# Reading the interface of a minibinder against SixA

The target is the bacterial phosphohistidine phosphatase SixA.

Target sequence: MELLLVRHAIAVERGTVASDAERPLTPEGRARMTEAARGLARLITPQAILSSPWLRAMQTAEILRETYGLGRVRVCEALASADYDAVIEAATETDASPVALVGHEPWMGELLAYLVTGDPAGMGVTFKKGGAALARSAGEPRPGGCWLEWLIPPGVLRRVAGEQKG

Starting binder: GVEELKAEIAALQAKLARLFNELQKVMREMPEGEEDDDIIYAIYKVYYKTLDRLKAVQLELAAQ

Folding the sequences together gives this model.
């Protein structure tokens, strides 16, 4: 199974809106994420998208959905928490691969570490806003039973989008 | 032979681990939205070349 972990794109600063969960992407964050998603599409094409319910994650997931021509984004509350087993279960229940998982730091870095090492603190992992990582497993993903293929910041993804393939 | 392929896989995996740690260090020090595309991109090109070689050697070993 293939899991595509994505940190939401650049959002407005804290304190610019009444609720942190309602912070939208900036216009620049949206534009940069759209280009990064085109670059990501040259590397992998998810068949399902799960997102944290927070607005900035949903908006990032919608950019991915449009880029990949998918029917919907599925809400996964566990992507806004440290319940990594619930995230793995939700991804497996889609019966799809690859599955994109759109969420937040520190939980995205901890989820990746959990998948690869079996311990959420088992790796030092840094996601940039709009960055993506690919984790693989031979069957259903289990803690410590995955391997990391790559983790790519959005600036590199945008550069891939502008290159001729080959 | 098989032992040479296994040794190459181990070396490529070790190289990928070192490249990943270097990338994480650079990304931690870089301001949000100001990624150093030239430096990070140069490291990613080596990473992808190494990953492609690992996949090719793994396929060759599986064919034994």
């Amino acid at each position: 199974m293939e899991l595509l972990l994505v940190r939401h794109a650049i959002a407005v600063e804290r304190g610019t809106v009444a609720s942190d969960a309602e912070r939208p992407l900036t216009p620049e964050g949206r534009a940069r994420m759209t280009e990064a998603a085109r670059g990501l599409a040259r590397l992998i094409t998810p068949q399902a998208i799960l997102s944290s319910p927070w607005l900035r994650a949903m908006q990032t997931a919608e950019i991915l959905r449009e880029t990949y021509g998918l029917g919907r984004v599925r809400v996964c509350e566990a992507l806004a928490s440290a319940d990594y087993d619930a995230v793995i279960e939700a991804a497996t229940e889609t019966d799809a691969s690859p599955v994109a998982l759109v969420g937040h730091e520190p939980w995205m870095g901890e989820l990746l570490a959990y998948l690869v090492t079996g311990d959420p603190a088992g790796m030092g992992v840094t996601f940039k806003k709009g960055g993506a990582a690919l984790a693989r497993s031979a069957g259903e993903p289990r803690p410590g039973g995955c391997w990391l293929e790559w983790l790519i910041p959005p600036g590199v993804l945008r550069r891939v989008a502008g290159e001729q393939k080959g | 032979g098989v032992e040479e392929l296994k040794a190459e896989i181990a070396a490529l995996q070790a190289k990928l681990a070192r490249l990943f740690n270097e990338l994480q260090k650079v990304m931690r020090e870089m301001p949000e939205g100001e990624e150093d595309d030239d430096i990070i991109y140069a490291i990613y090109k080596v990473y992808y070349k190494t990953l492609d070689r690992l996949k090719a050697v793994q396929l060759e070993l599986a064919a034994q």

All structures here, and all calls on whether binding rises, falls or holds, are computed rather than measured.

## The second helix and the target's strand

The first design makes Tyr48Met in the binder's second helix, where the tyrosine lies against target Trp150 and Ile152. The result is predicted to bind far more tightly than the starting binder. It becomes the reference, meaning the best design so far and the base for further mutations.

Met48 keeps only the Trp150 contact, while binder Tyr44 now reaches target Val160. A flexible side chain in place of a rigid ring may let this part of the helix settle better.

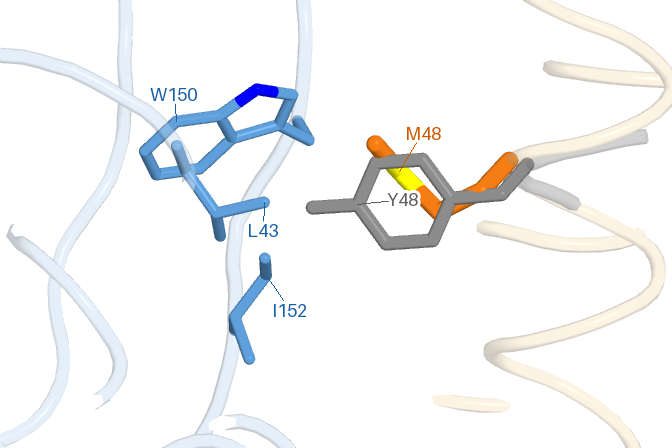
Tyr48Met near target Leu43, Trp150 and Ile152, with the old side chain gray, the new one orange and target residues blue. Each close-up shows one of several predicted models, with close polar atoms joined by dashes; the description keeps to bonds found in a majority of the models.

Asp36Gln and Tyr44Phe come together on the same helix. Asp36 touches target Gly155 and forms a salt bridge and a backbone hydrogen bond with Arg159, while Tyr44 rests on target Ile152, Val156 and Val160. Predicted binding trails the reference by a wide margin, so neither mutation is kept.

Gln36 hydrogen-bonds to target Lys128 instead, Phe44 no longer reaches Val160, and binder Met27, Arg28 and Met30 lose contacts too. Either the missing charge or the missing hydroxyl could be responsible.

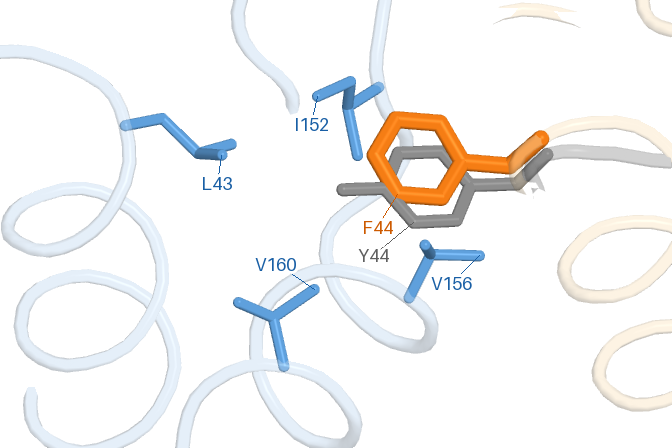
Tyr44Phe with target Leu43, Ile152, Val156 and Val160.

Leu23Gln changes a first-helix residue with no stable target partner. It comes with Lys55His in the second helix, where the lysine pairs with target Glu149 but also sits near the positive Arg136. The computed effect on binding is favorable, and both mutations enter the reference.

Gln23 hydrogen-bonds to the backbone of target Leu151. His55 hydrogen-bonds to Glu149 and, being mostly uncharged, probably eases the repulsion from Arg136. Both changes make chemical sense, and their contributions cannot be separated.

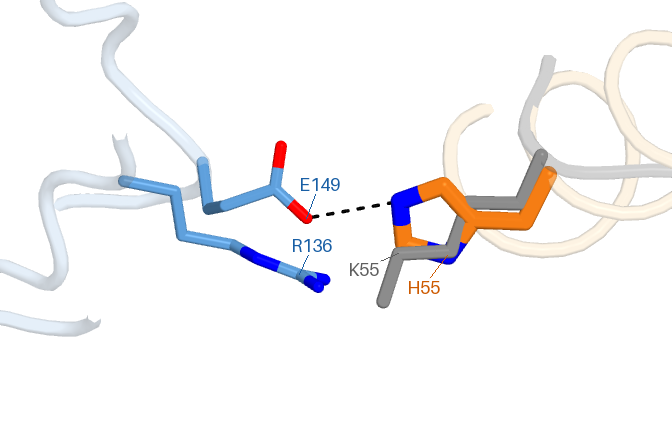
Lys55His with target Arg136 and Glu149.

## The connecting loop and its surroundings

Glu32Val alters a loop residue that lies against target Lys129 and hydrogen-bonds to its backbone. Its companion, Leu51Met, alters a second-helix residue touching target Glu149. This variant is modelled as a weaker binder than the reference and is dropped.

Met51 still touches Glu149, but Val32 has no lasting contact. Binder Met30 also loses its backbone hydrogen bond to target Lys128, and binder Glu35 leaves target Pro154. The loop is the likelier culprit, since valine offers little to a pair of lysines.

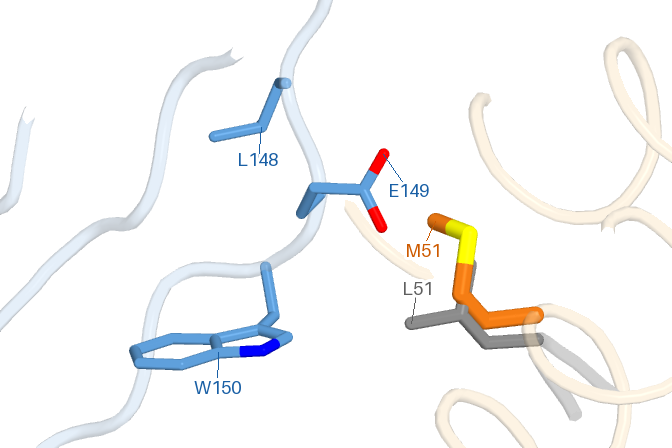
Leu51Met with target Leu148, Glu149 and Trp150.

Arg28Lys and Met30Val sit where the first helix runs into the loop. Arg28 leans on target Thr126, and the backbone of Met30 hydrogen-bonds to target Lys128. The pair would seem to leave predicted affinity where it was, so the reference stands.

Lys28 only grazes target Gly124 and Thr126, while Val30 keeps the hydrogen bond. A contact made through the backbone can survive a change of side chain, which may explain the tolerance at position 30.

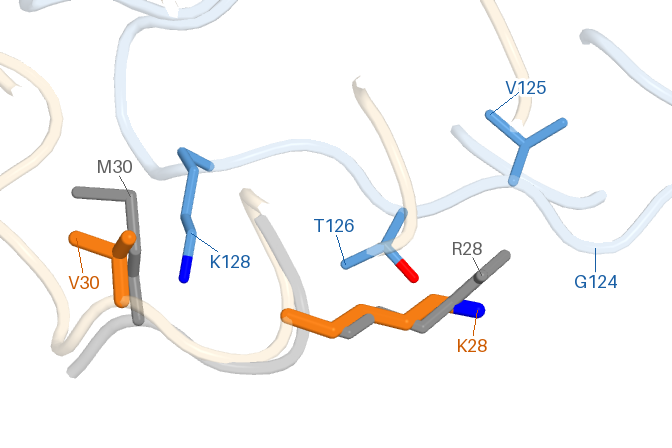
Arg28Lys and Met30Val with target Gly124, Val125, Thr126 and Lys128.

Under evaluation next are Glu32Asp, which shortens the loop acid touching target Lys129, and Glu60Arg, at a second-helix position with no regular target contact. The resulting binder is predicted to be about as tight as the reference and is not adopted.

Asp32 retains the glutamate's contacts and adds a salt bridge to Lys129, while Arg60 remains unengaged. Binder Glu35 loses its salt bridge to target Arg158, perhaps offsetting the gain.

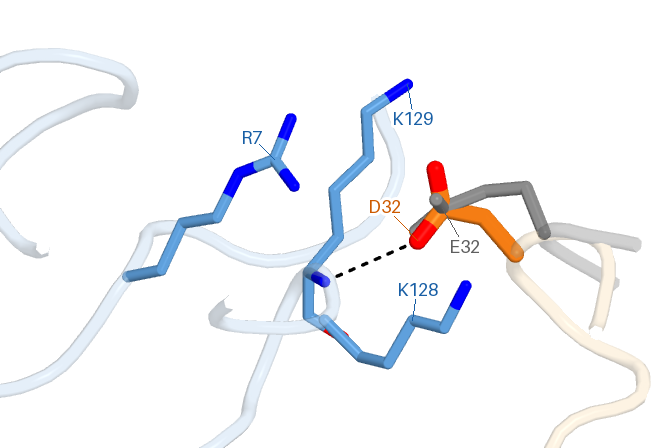
Glu32Asp with target Arg7, Lys128 and Lys129.

## Around target Pro153

Ile40Tyr puts a ring on the second helix where isoleucine contacts target Pro153 and Val156. Computed binding resembles that of the reference, which keeps Ile40.

Tyr40 holds Pro153 but not Val156. Binder Asp37 gains a contact with target Gly155, while binder Met27 and Arg28 give up contacts. The extra bulk appears to redistribute the packing without a net benefit.

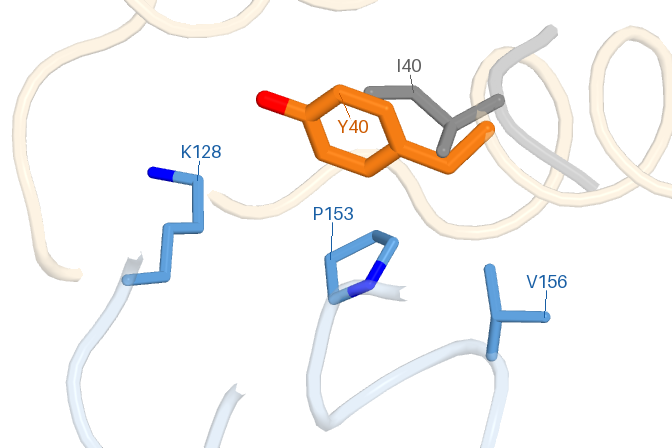
Ile40Tyr with target Lys128, Pro153 and Val156.

Ile40Leu revisits that contact with target Pro153 and Val156. It comes with Asp36Glu, which lengthens an acid that pairs with target Arg158 in the current reference. The predicted effect on binding is favorable, and both mutations are carried forward.

Leu40 rests on Pro153, and Glu36 switches to target Lys128, which also gains a salt bridge from binder Glu32. Binder Phe20 and Asp37 pick up target Val125 and Gly155 respectively, although binder Gln24 and Met27 lose contacts. Better charge pairing around Lys128 may help, but so may leucine's different shape and greater preference for helices.

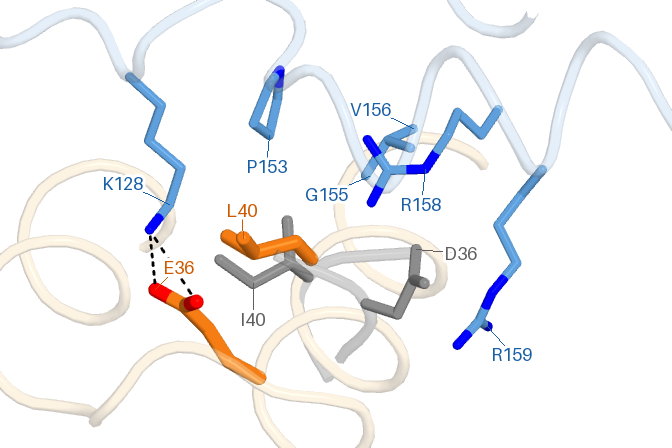
Ile40Leu and Asp36Glu with target Lys128, Pro153, Gly155, Val156, Arg158 and Arg159.

Gln23Met removes the first-helix amide that hydrogen-bonds to the backbone of target Leu151. The variant is expected to bind about as well as the reference, and Gln23 stays.

Met23 lies against target Pro153, while binder Gln24 and Met27 regain contact with target Thr126 and Leu151 respectively. The added packing plausibly makes up for the lost hydrogen bond.

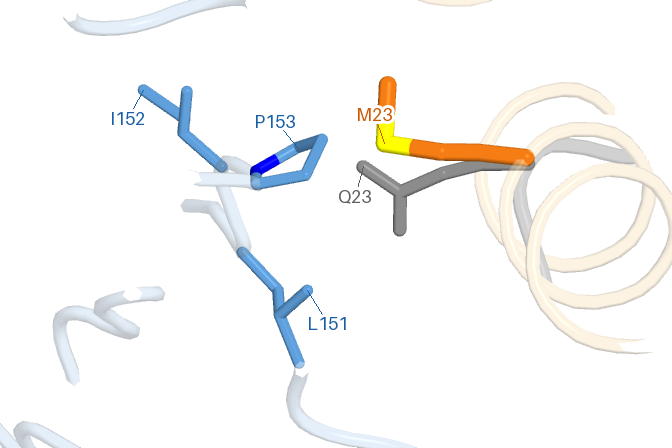
Gln23Met with target Leu151, Ile152 and Pro153.

Glu32Asp returns, now with Asp37Leu near the start of the second helix. In this reference Glu32 pairs with target Lys128, and Asp37 touches target Gly155. Modelled affinity seems to stay where it was, and neither mutation is retained.

Asp32 preserves the salt bridge, suggesting that either acid can serve there. Leu37 spreads across target Gly155, Val156 and Arg159, a reminder that touching more of the target need not improve a design.

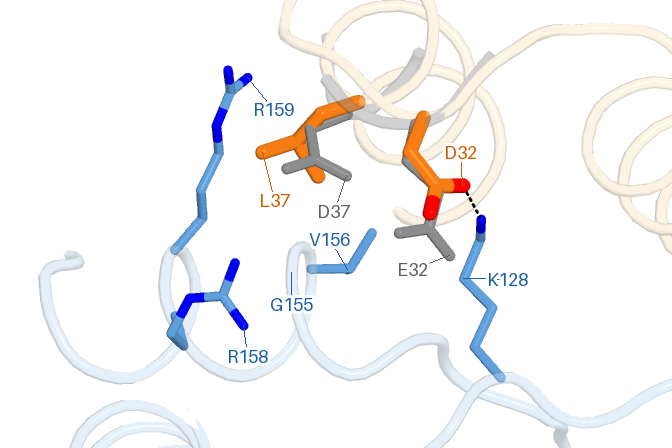
Asp37Leu and Glu32Asp with target Lys128, Gly155, Val156, Arg158 and Arg159.

With Gln23Ile, a branched hydrocarbon replaces the amide bonded to the backbone of target Leu151. The resulting binder is computed to be roughly as tight as the reference, which is unchanged.

Ile23 merely brushes target Leu151 and Pro153, and binder Gln24 gains a contact with target Val125. The hydrogen bond from position 23 therefore looks dispensable in this background, even with little packing to replace it.

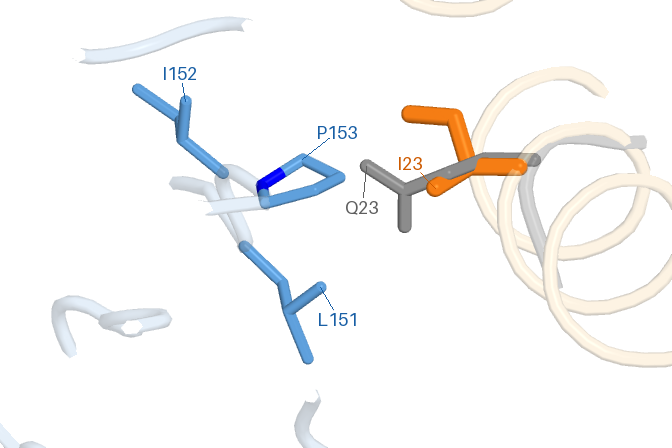
Gln23Ile with target Leu151, Ile152 and Pro153.

## The second helix's aromatic and acidic residues

Tyr47Trp enlarges a residue that lies on target Glu149 and Trp150 and hydrogen-bonds to the Glu149 backbone. Predicted binding is similar to that of the reference, so Tyr47 remains.

Trp47 reproduces all of those interactions, although binder Phe20 loses touch with target Leu151. Both side chains offer a flat ring and a hydrogen-bond donor, which probably makes them interchangeable here.

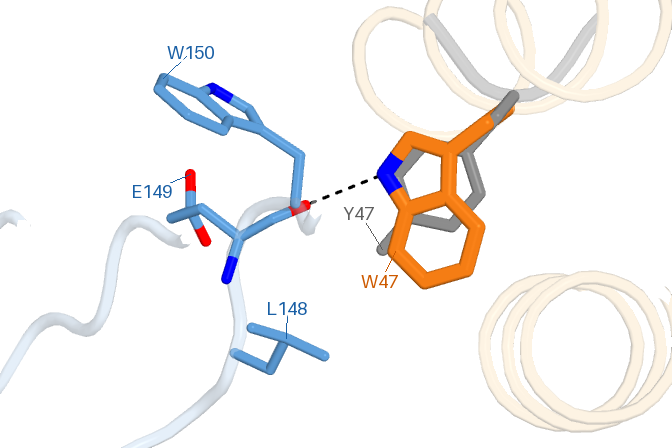
Tyr47Trp with target Leu148, Glu149 and Trp150.

Tyr41Lys and Tyr47Lys exchange rings for positive charges. Tyr41 covers Val156, Arg159 and Glu163 near the target's C-terminus and hydrogen-bonds to Glu163, while Tyr47 sits on target Glu149 and Trp150. The computed verdict on binding is unfavorable, and the pair is discarded.

Lys41 keeps Val156 and forms a salt bridge with Glu163, but leaves Arg159. Lys47 keeps Trp150 and shifts its hydrogen bond to the backbone of target Leu151. The cost may come from lost aromatic surface at position 47, a positive charge near Arg159, or both.

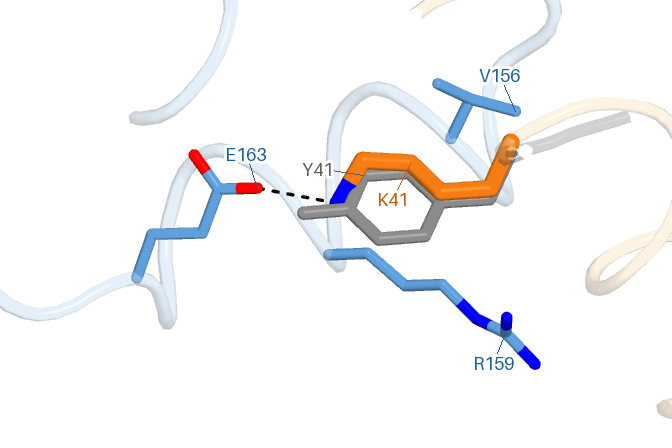
Tyr41Lys with target Val156, Arg159 and Glu163.

Tyr41Asp puts an acid in place of the ring on target Val156, Arg159 and Glu163, while Glu34Gln neutralizes a residue that pairs with Arg159. The variant is predicted to be about as effective a binder as the reference and is not carried forward.

Gln34 scarcely reaches Arg159, but Asp41 takes up a salt bridge with it, despite lying near the negative Glu163. The ring at position 41 thus appears replaceable, perhaps because the acid keeps Arg159 engaged.

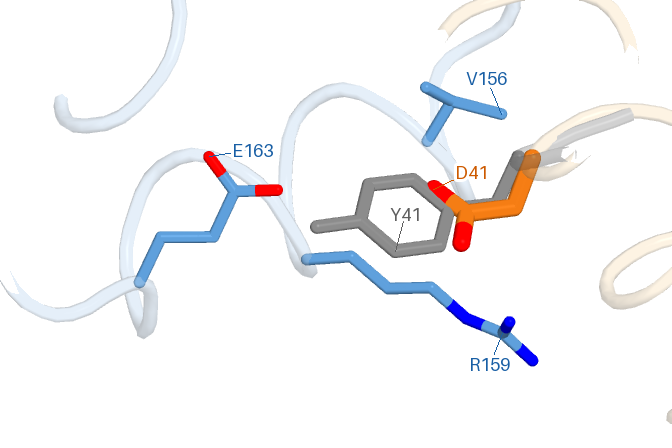
Tyr41Asp with target Val156, Arg159 and Glu163.

Glu36Gln and Asp37Asn turn neighboring acids into amides. Glu36 has a salt bridge to target Lys128, and Asp37 rests against target Gly155. Expected affinity appears unchanged, and the reference keeps both acids.

Gln36 hydrogen-bonds to Lys128, while Asn37 stays on Gly155 and bonds to the backbone of target Gly155 and Val156. Neutral polar contacts seem sufficient here. This also casts suspicion on Tyr44Phe in the earlier design containing Gln36, though the background differs.

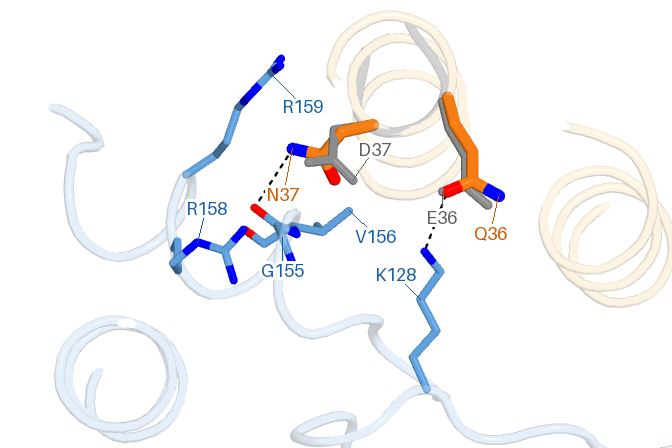
Asp37Asn and Glu36Gln with target Lys128, Gly155, Val156, Arg158 and Arg159.

Tyr41Thr shrinks the residue covering target Val156, Arg159 and Glu163, and Met48Phe puts a ring back where methionine touches target Trp150. The resulting binder is predicted to be looser than the reference and is set aside.

Thr41 touches and hydrogen-bonds to Arg159 alone, and Phe48 still contacts Trp150. A poorly fitting ring at position 48 would agree with the large gain from Tyr48Met, but the reduced coverage at position 41 may also contribute.

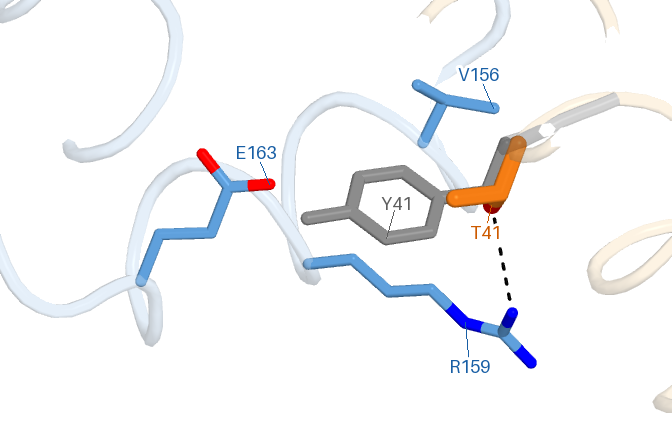
Tyr41Thr with target Val156, Arg159 and Glu163.

## The first helix and target Leu151

Phe20Ile trims a first-helix residue that spans a hydrophobic patch of target Met123, Val125, Leu148 and Leu151. Modelled binding is close to that of the reference, which retains Phe20.

Ile20 reaches only Leu148. Elsewhere, binder Gln24 picks up Val125, and binder Asp37 forms a salt bridge with target Arg158. These may compensate, but the contacts do not fully explain why so much packing can be spared.

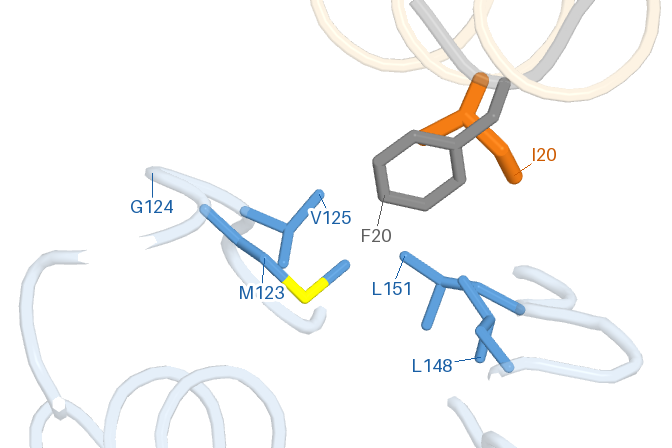
Phe20Ile with target Met123, Gly124, Val125, Leu148 and Leu151.

Gln23Tyr is paired with Glu32Gln. Gln23 hydrogen-bonds to the backbone of target Leu151, and Glu32 ties the binder's loop to target Lys128 through a salt bridge. The predicted effect on binding is unfavorable, so the reference holds.

Tyr23 keeps the hydrogen bond and adds contact with target Leu151, Ile152 and Pro153, whereas Gln32 hardly meets Lys128. The lost charge is the likelier cause, as the design containing Val32 also fares worse, though the bulk of Tyr23 cannot be ruled out.

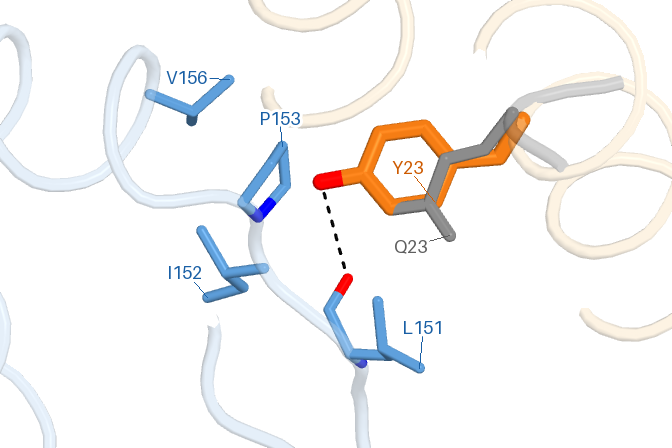
Gln23Tyr with target Leu151, Ile152, Pro153 and Val156.

## The whole interface

The best design carries Leu23Gln, Asp36Glu, Ile40Leu, Tyr48Met and Lys55His. It is predicted to bind far better than the starting binder, and its interface is modelled with confidence.

Final sequence: GVEELKAEIAALQAKLARLFNEQQKVMREMPEGEEEDDILYAIYKVYMKTLDRLHAVQLELAAQ

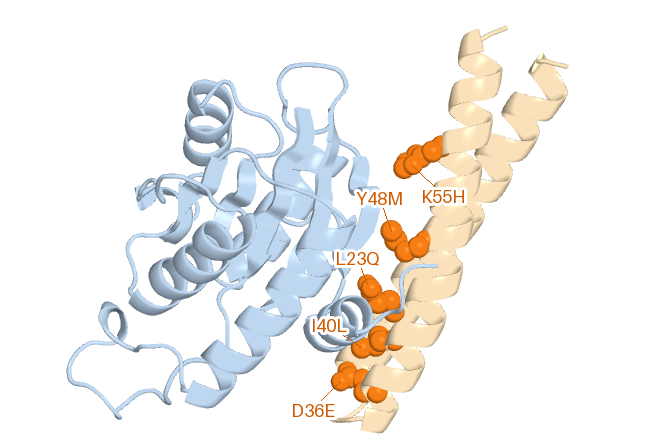
The final complex, with the target pale blue, the binder pale orange and side chains that differ from the start as orange spheres.

Against SixA, the predictions favor a largely hydrophobic helix face laid across target Trp150, Ile152, Pro153, Val156 and Val160, supplied by binder Leu40, Tyr41, Tyr44, Tyr47 and Met48. The clearest preference is for methionine over tyrosine at position 48, the only gain traced to a single mutation. Tyr44 is worth preserving, and position 47 accepts either tyrosine or tryptophan.

Around that face, the predictions favor an acid at binder position 32, beside target Lys128 and Lys129. Histidine at 55 appears to suit the mixed charges of target Glu149 and Arg136, and either glutamate or glutamine at 36 can engage target Lys128. Binder positions 20, 23 and 37 allow some variety, and 41 can take aspartate, at least alongside Glu34Gln.

The changes to avoid in the binder are a ring at 48, an uncharged residue at 32, phenylalanine at 44, and lysines at 41 and 47. Apart from tyrosine at 48, each warning rests on paired mutations, so it marks a likely liability whose individual cost is unknown.